# Side-chain preferences of a minibinder against a site-specific integrase

The surface covered by the binder is a largely helical face of a site-specific integrase from Gammaproteobacteria. On this face, a helix ends in exposed hydrophobic side chains and turns through a short loop into the next helix, with charged residues nearby. The binder is a helical miniprotein of 87 residues.

Target sequence, possibly a single domain of the integrase: MAKFAKPAKQAASVMKSLQGTHIRSVGTVRNYEQRLVRITAYLQEHRLGSLREMTPARALEYLRHRAIIVGQKTLDMERQALQAMMQHVTHQLTPGQTLECWR

Starting binder sequence: MSASEREELLAAFRELKETVRRHPELVSRLSESSRSLLSFILDAPDEVLERLENEPGSEDAEEAFRNYSRHVPELLRSLRIFIARNQ

Here is the predicted structure of the unmutated complex.
């Protein structure tokens, strides 16, 4: 059974890898990091692996379930953070692919 | 959120939780997707209710409460039907 770093460390690692992208707002960086901490905690609680290993299919399942217990604003922020990670850090989404349209 | 709406949600949630507790073998036979959704809903009520208390006036928190309040009774009904068919 693999052991993973704490959620805050995993999220910070992803955000460090996002440096040099076109994300220019400190507020956006902080917002994404906060969302990724929560997402990583969820993955650890359910033994679903590390943040960087999260697939688009798993991310969509997460978002569909989150829609039941959060509002649209929170859901959009979580989707945007996952999109940024999967497009620019893990490269699991190609340019032009979005989580809303991923199949 | 009225006190009546909160109490109705908590009553439905308690019934859902008790139903799951009473039928662990049938719950284990649900699809992976259904078990994941059930787990998500069973873990959520503190988050939903605490947000209403901690973020007064938040439209996002109220939307979350309305969404959750709609889904819990529906899931309870579906689970009861599944149990009745498999006993």
């Amino acid at each position: 059974m693999a052991k993973f770093a704490k959620p805050a460390k995993q999220a910070a690692s992803v955000m460090k890898s996002l440096q040099g992208t076109h994300i220019r707002s400190v507020g956006t960086v902080r917002n994404y990091e906060q969302r990724l901490v929560r997402i990583t905690a969820y993955l650890q609680e359910h033994r679903l692996g590390s943040l960087r290993e999260m697939t688009p299919a798993r991310a969509l399942e997460y978002l569909r379930h989150r829609a039941i217990i959060v509002g649209q604003k929170t859901l959009d922020m979580e989707r945007q953070a996952l999109q940024a990670m999967m497009q620019h850090v893990t490269h699991q989404l190609t340019p032009g692919q979005t989580l809303e349209c991923w199949r | 959120m009225s006190a009546s709406e909160r109490e109705e949600l908590l009553a439905a949630f308690r019934e859902l939780k008790e139903t799951v507790r009473r039928h662990p073998e049938l719950v284990s036979r649900l699809s992976e997707s259904s078990r994941s959704l059930l787990s998500f809903i069973l873990d959520a009520p503190d988050e939903v209710l605490e947000r209403l208390e901690n973020e007064p006036g938040s439209e996002d928190a109220e939307e979350a409460f309305r969404n959750y309040s709609r889904h819990v009774p529906e899931l309870l009904r579906s689970l009861r039907i599944f149990i009745a068919r498999n006993q």

All structures and effects on binding described here come from computation rather than measurement.

In the starting model, binder helix 3 lies against target Y42, H65, R66 and I69, while helix 4 follows the target from A67 to T74. Each round makes one or more substitutions in the parent sequence, the best design up to that point.

## The helix 3 face and target H65 to I69

Round 1 combines F40->L, R51->L and A64->D, and the variant is a poorer predicted binder than the starting design. In the parent, binder F40 rests against target Y42, H65, R66 and I69, binder A64 meets target V70, and binder R51 only grazes the target loop. The variant cannot be placed reliably, so its contacts are unknown. Losing the aromatic ring or putting a carboxylate beside a valine could each be costly, but the effects are not separated.

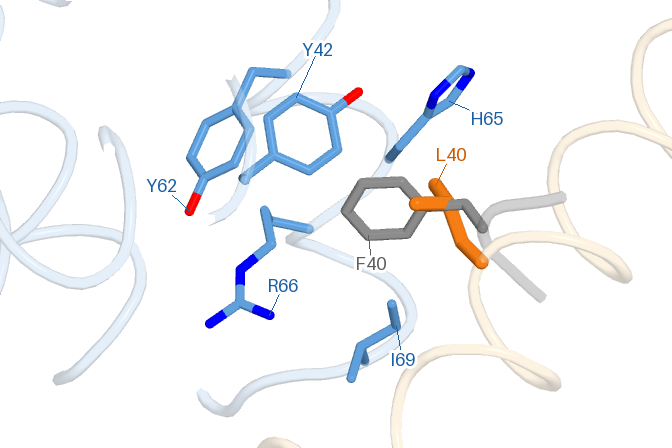
Binder F40->L, with the old side chain in gray, the new one in orange and target Y42, Y62, H65, R66 and I69 in blue. Only one of the repeated predictions is pictured each time, with dashes for its possible hydrogen bonds; only those that persist from model to model count as bonds in the text.

Round 2 introduces A44->F, R51->T and A64->L, a set computed to be strongly unfavorable. Binder A44 and A64 sit against target I69 and V70, respectively, and no dependable binding mode is found after the change. Larger side chains at these close approaches may hold the binder helices away from the target, although a contribution from position 51 is not excluded.

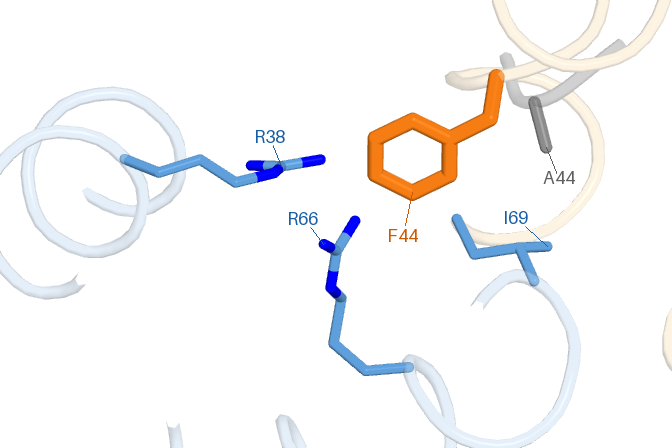
Binder A44->F, superimposed on the parent pose, with target R38, R66 and I69.

In round 3, F40->Y alone underperforms in silico. Tyrosine keeps the ring that lies among target Y42, H65, R66 and I69 and adds only a hydroxyl, yet the placement of the binder becomes uncertain. The site probably lacks either the room or a hydrogen-bonding partner for that group.

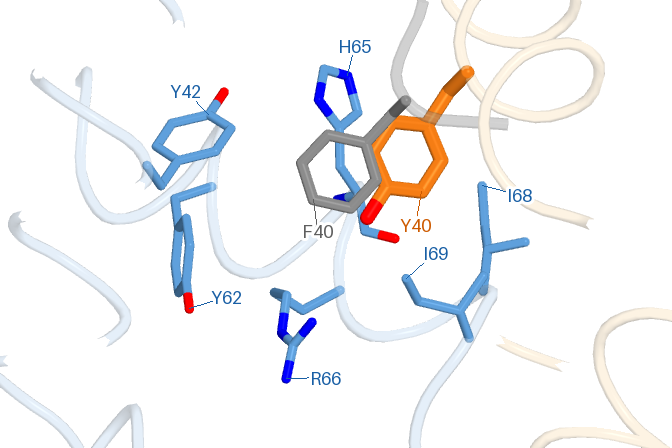
Binder F40->Y among target Y42, Y62, H65, R66, I68 and I69.

Round 4 makes L37->T, R66->N and L75->M, giving a better predicted binder that becomes the parent sequence. Where binder L37 leans on target H65, T37 hydrogen bonds to target R64 and H65. Binder F40 gains target I68 while losing Y42 and R66, binder N67 adds a hydrogen bond to the backbone of target V70, and binder D43 is no longer close to the like charge of target E45. Binder positions 66 and 75 have no persistent target contact before or after. A hydroxyl that suits its polar neighbors is thus a plausible explanation, though T37 is not tested alone.

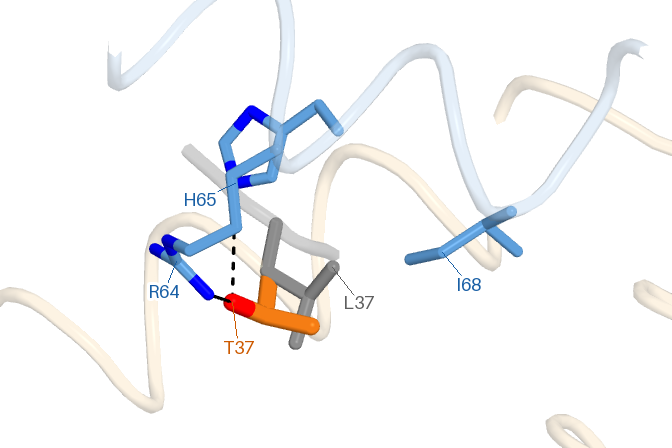
Binder L37->T beside target R64, H65 and I68.

## Helices 3 and 4 around target A67 to Q72

With S33->N, F40->L and E63->N, the round 5 variant is a much poorer predicted binder. In the parent, binder S33 brushes target R64, binder F40 covers target H65, I68 and I69, and binder E63 lies on target G71 and hydrogen bonds to the Q72 backbone. No reliable complex emerges for the variant. The result agrees with a preference for phenylalanine at position 40, without isolating it.

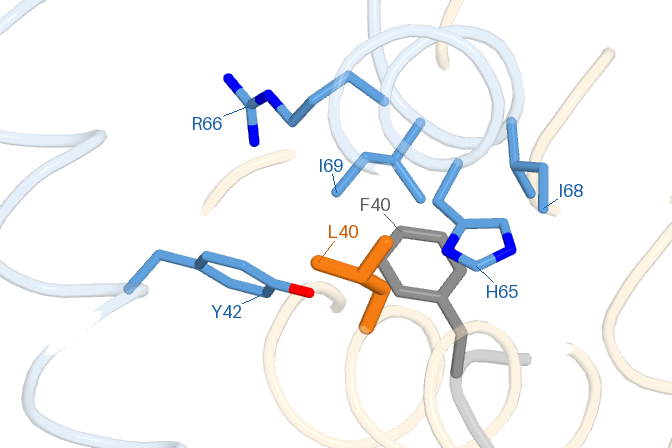
Binder F40->L with target Y42, H65, R66, I68 and I69.

Round 6 tests N67->H, which is computed to be strongly unfavorable. Binder N67 hydrogen bonds to the backbone of target A67 and V70 and rests against target I68, whereas the histidine variant has no well-defined placement. The compact amide appears to fit the exposed backbone at this helix end in a way that a bulkier imidazole cannot.

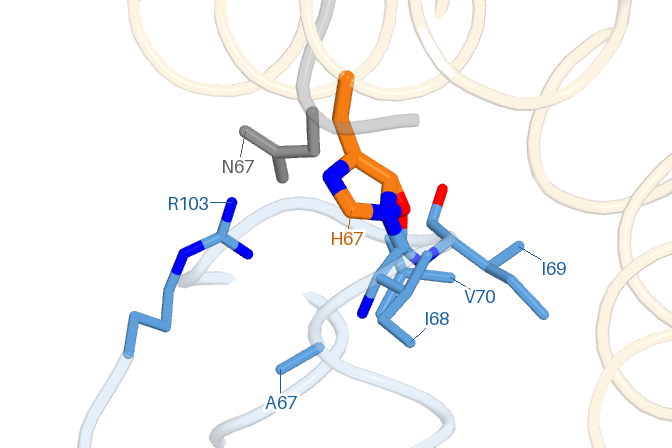
Binder N67->H near target A67, I68, I69, V70 and R103.

Round 7 brings together F40->E, A64->M and Y68->M, and the variant underperforms in silico by a wide margin. In the parent, all three binder residues touch target I69, and binder Y68 also shares a backbone-to-backbone hydrogen bond with target I68. The new contacts cannot be assigned. A charge on the hydrophobic patch, crowding at position 64 and the loss of aromatic surface are all possible causes.

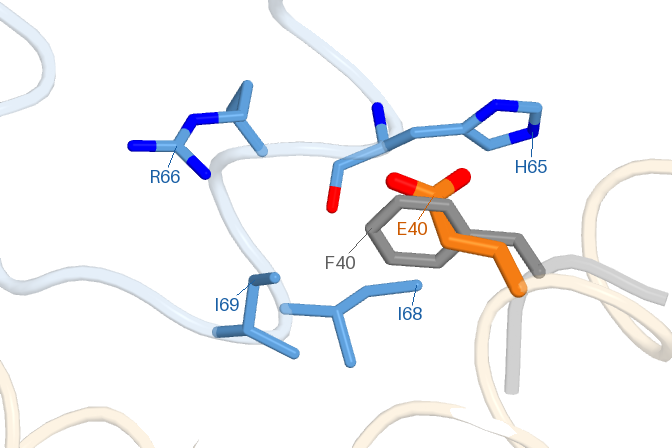
Binder F40->E, overlaid on the parent pose, with target H65, R66, I68 and I69.

In round 8, E47->L, E63->L and N67->P yield a far poorer predicted binder. The substitutions remove the side chains that form a salt bridge with target R66 (binder E47) and hydrogen bonds to the target backbone (binder E63 and N67), and the model settles on no trustworthy arrangement. Proline may also distort helix 4, because it lacks the backbone NH needed for helical hydrogen bonding.

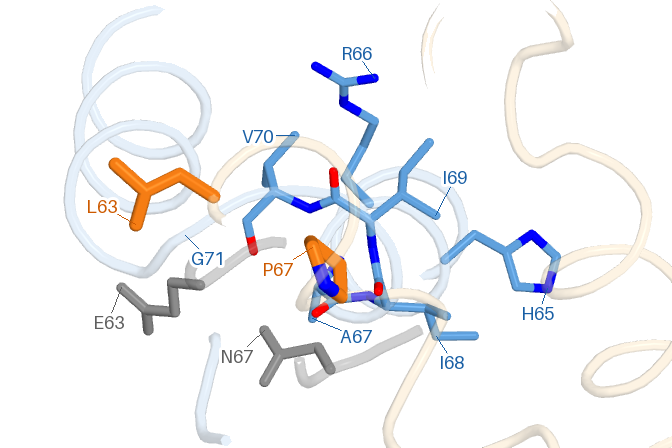
Binder N67->P and E63->L, superimposed on the parent pose, along target H65 to G71.

Round 9 makes the single substitution A44->S, which is computed to be favorable and is carried forward. Alanine and serine both make only glancing contact with target I69, so the contacts do not explain the gain.

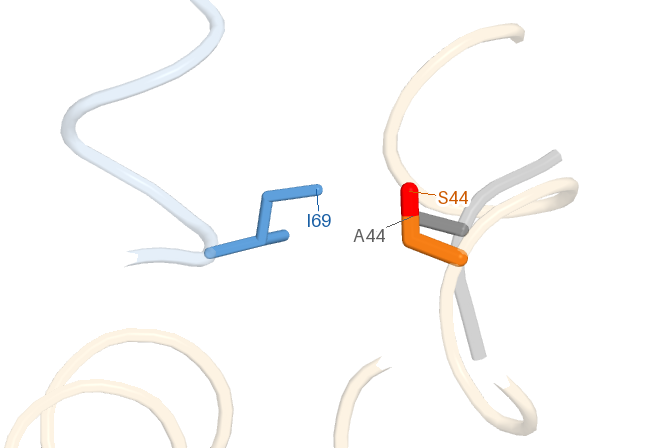
Binder A44->S next to target I69.

## Target I69 and the loop leading to T74

Round 10 combines E47->D, D60->S and Y68->L, and the result greatly underperforms in silico. In the parent, binder E47 forms salt bridges with target R38 and R66, binder D60 hydrogen bonds to target G71 and T74, and binder Y68 lies against target I69. The variant's position is unresolved. Shorter side chains at 47 and 60 may fail to reach their partners, but neither can be distinguished from the loss of the ring at 68.

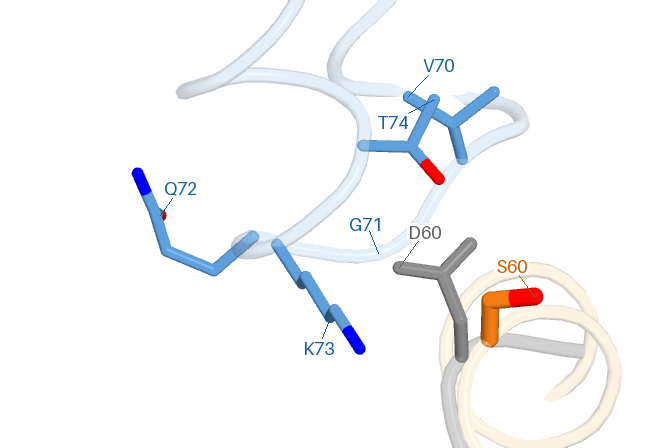
Binder D60->S, overlaid on the parent pose, with target V70, G71, Q72, K73 and T74.

In round 11, S44->F gives a much poorer predicted binder. Binder S44 only skims target I69, while F44 packs against it, so added hydrophobic contact is no guarantee of improvement. Taken with the results for alanine and serine, this suggests that position 44 needs a small residue for helix 3 to seat well.

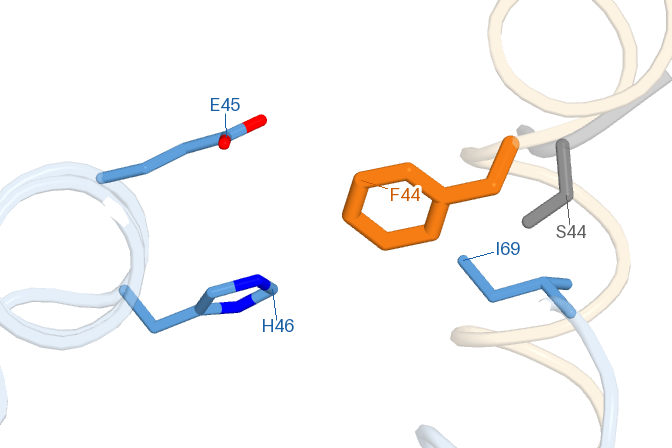
Binder S44->F with target E45, H46 and I69.

Round 12 reverses a charge with E63->K and is computed to be strongly unfavorable. Binder E63 contacts target G71 and the Q72 backbone, whereas the lysine variant cannot be positioned with confidence. Target Q72 begins a helix, where free backbone NH groups and the adjacent target K73 probably make a long, positively charged side chain unwelcome.

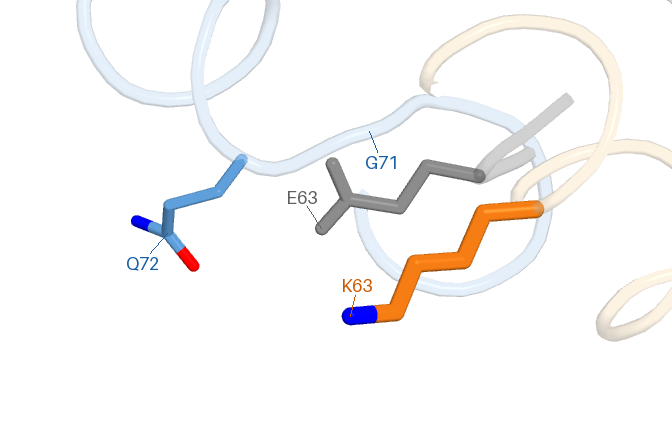
Binder E63->K facing target G71 and Q72.

The round 13 pair, E63->L and N67->V, underperforms heavily in silico. Neither new side chain can reproduce the parent's hydrogen bonds to the backbone of target Q72, A67 and V70, and no reliable binding mode is obtained. Hydrophobic groups may leave that backbone covered but unsatisfied, although the share of each substitution is unknown.

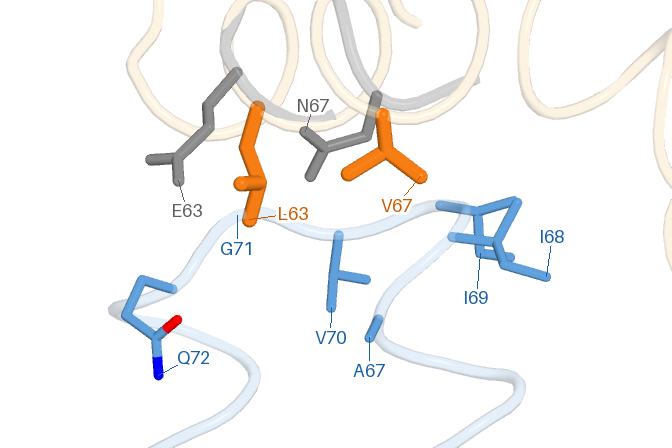
Binder E63->L and N67->V, superimposed on the parent pose, along target A67 to Q72.

Round 14 removes a methyl group with A64->G, and this variant outperforms the parent sequence in silico and replaces it. Binder A64 presses on target I69 and V70, while G64 makes only light contact along target I68 to G71. Elsewhere, binder D60 gains a backbone-to-backbone hydrogen bond with target G71, binder E47 reaches target I69, and binder S36 hydrogen bonds to target E61. Glycine usually costs helix stability, but here it may let the surrounding residues settle closer to the target.

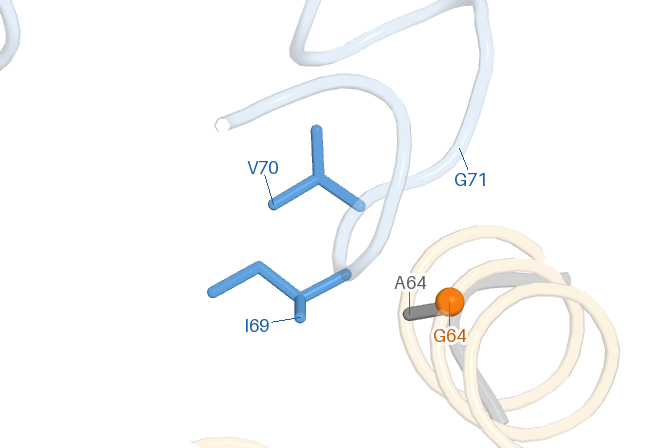
Binder A64->G opposite target I69, V70 and G71.

In round 15, R51->F is computed to be highly unfavorable. Binder R51 hydrogen bonds to target T74 in the current parent, whereas F51 has only marginal contact with target I69, V70 and T74. The ring appears to give up a polar interaction without gaining useful packing in return.

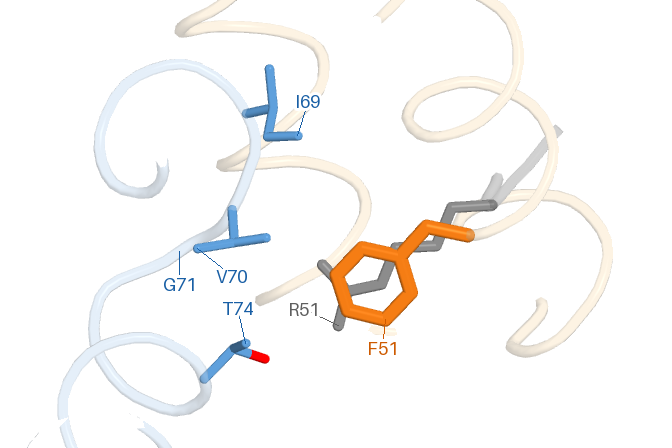
Binder R51->F near target I69, V70, G71 and T74.

Round 16 tests D60->A, which produces a far poorer predicted binder. Binder D60 hydrogen bonds to the backbone of target G71, K73 and T74 and to the T74 side chain, while A60 scarcely reaches T74. Binder E63 and N67 also lose their bonds to target Q72 and A67, respectively, although binder S36 gains one to target H65. The aspartate probably caps the start of the target helix and thereby holds binder helix 4 in register.

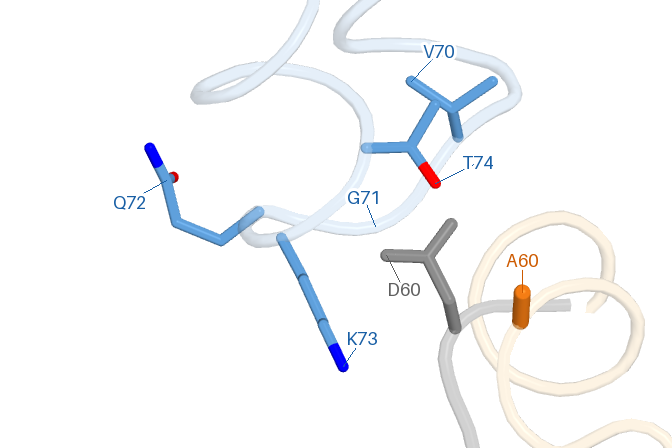
Binder D60->A with target V70, G71, Q72, K73 and T74.

## The rim near target E61 and the helix 4 face

Round 17 pairs S36->P with Y68->F and is computed to be about neutral, so the parent sequence is retained. Binder P36 loses the serine's hydrogen bond to target E61 and only brushes target E61 and H65. Binder F68 preserves both the backbone bond to target I68 and the packing against target I69, which binder S44 now also contacts more closely. Unless opposing effects cancel, neither the S36 nor the Y68 hydroxyl seems essential.

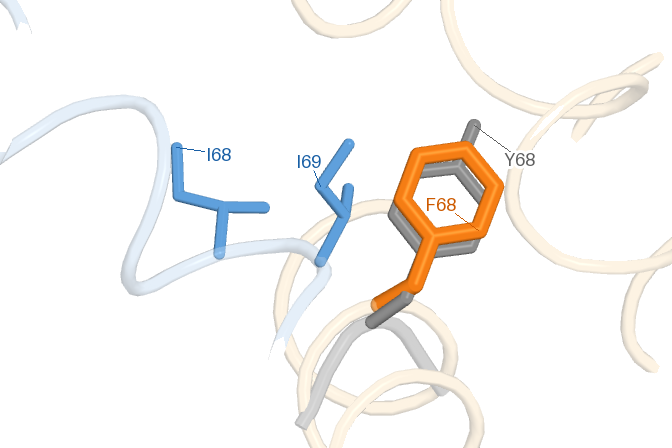
Binder Y68->F beside target I68 and I69.

Round 18 combines S36->L and E63->A, giving a better predicted binder, and both substitutions are kept. Binder L36 exchanges the hydrogen bond to target E61 for packing against target H46, L48, E61 and H65. Binder A63 lacks the bond to the target Q72 backbone and only grazes G71. In addition, binder T37 now rests on target H65, and binder F40 regains target Y42 and R66. Broader packing along helix 3 plausibly outweighs the lost polar contacts, though neither substitution is examined alone.

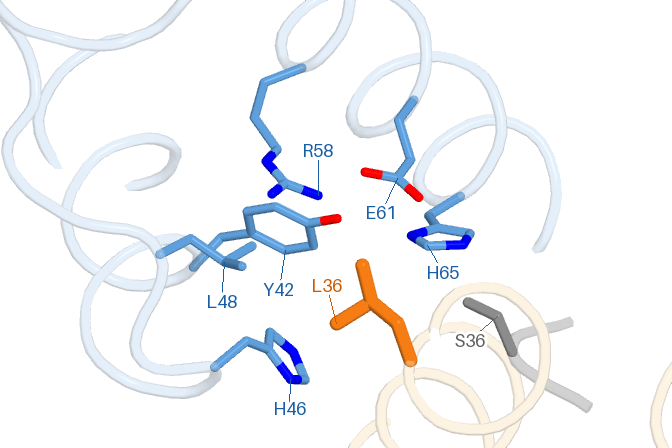
Binder S36->L among target Y42, H46, L48, R58, E61 and H65.

## The interface as a whole

The best design overall is the round 18 variant, a far better predicted binder than the starting design, with a confidently modelled interface. It carries S36->L, L37->T, A44->S, E63->A, A64->G, R66->N and L75->M.

Final binder sequence: MSASEREELLAAFRELKETVRRHPELVSRLSESSRLTLSFILDSPDEVLERLENEPGSEDAEAGFNNYSRHVPEMLRSLRIFIARNQ

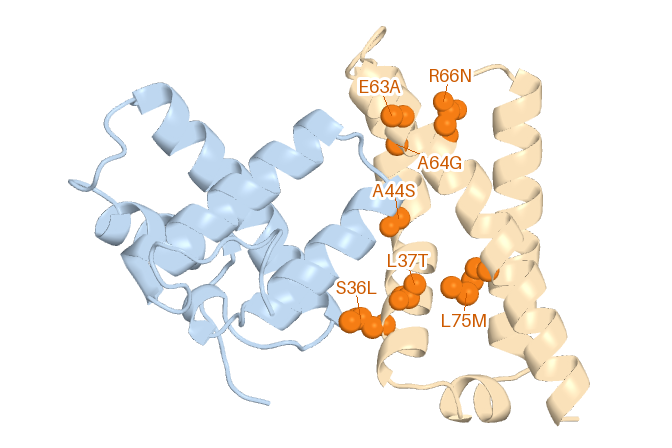
The final complex, with the target in pale blue, the binder in pale orange and side chains that differ from the start as orange spheres.

The predictions favor a binder that surrounds target I68 and I69 with close packing and offers polar partners to the backbone around them. On binder helix 3, they favor phenylalanine at 40, where even tyrosine is poorer, and a small residue such as serine at 44. Leucine at 36, reaching toward target H46 and L48, and threonine at 37, bonding to target H65, both belong to favorable combinations. Binder E47 pairs with target R38 and R66, although its contribution is not isolated, and arginine is preferred to phenylalanine at 51.

On binder helix 4, the clearest predicted preferences are aspartate at 60 for the start of the target helix, asparagine at 67 for the backbone of target A67 and V70, and glycine at 64. Tyrosine or phenylalanine appears to serve at 68, and position 63 accepts alanine, at least alongside L36. The predictions argue against bulk at binder positions 44 and, less directly, 64, against lysine at 63, and against giving up the phenyl ring at 40 or the short hydrogen-bonding side chains at 60 and 67.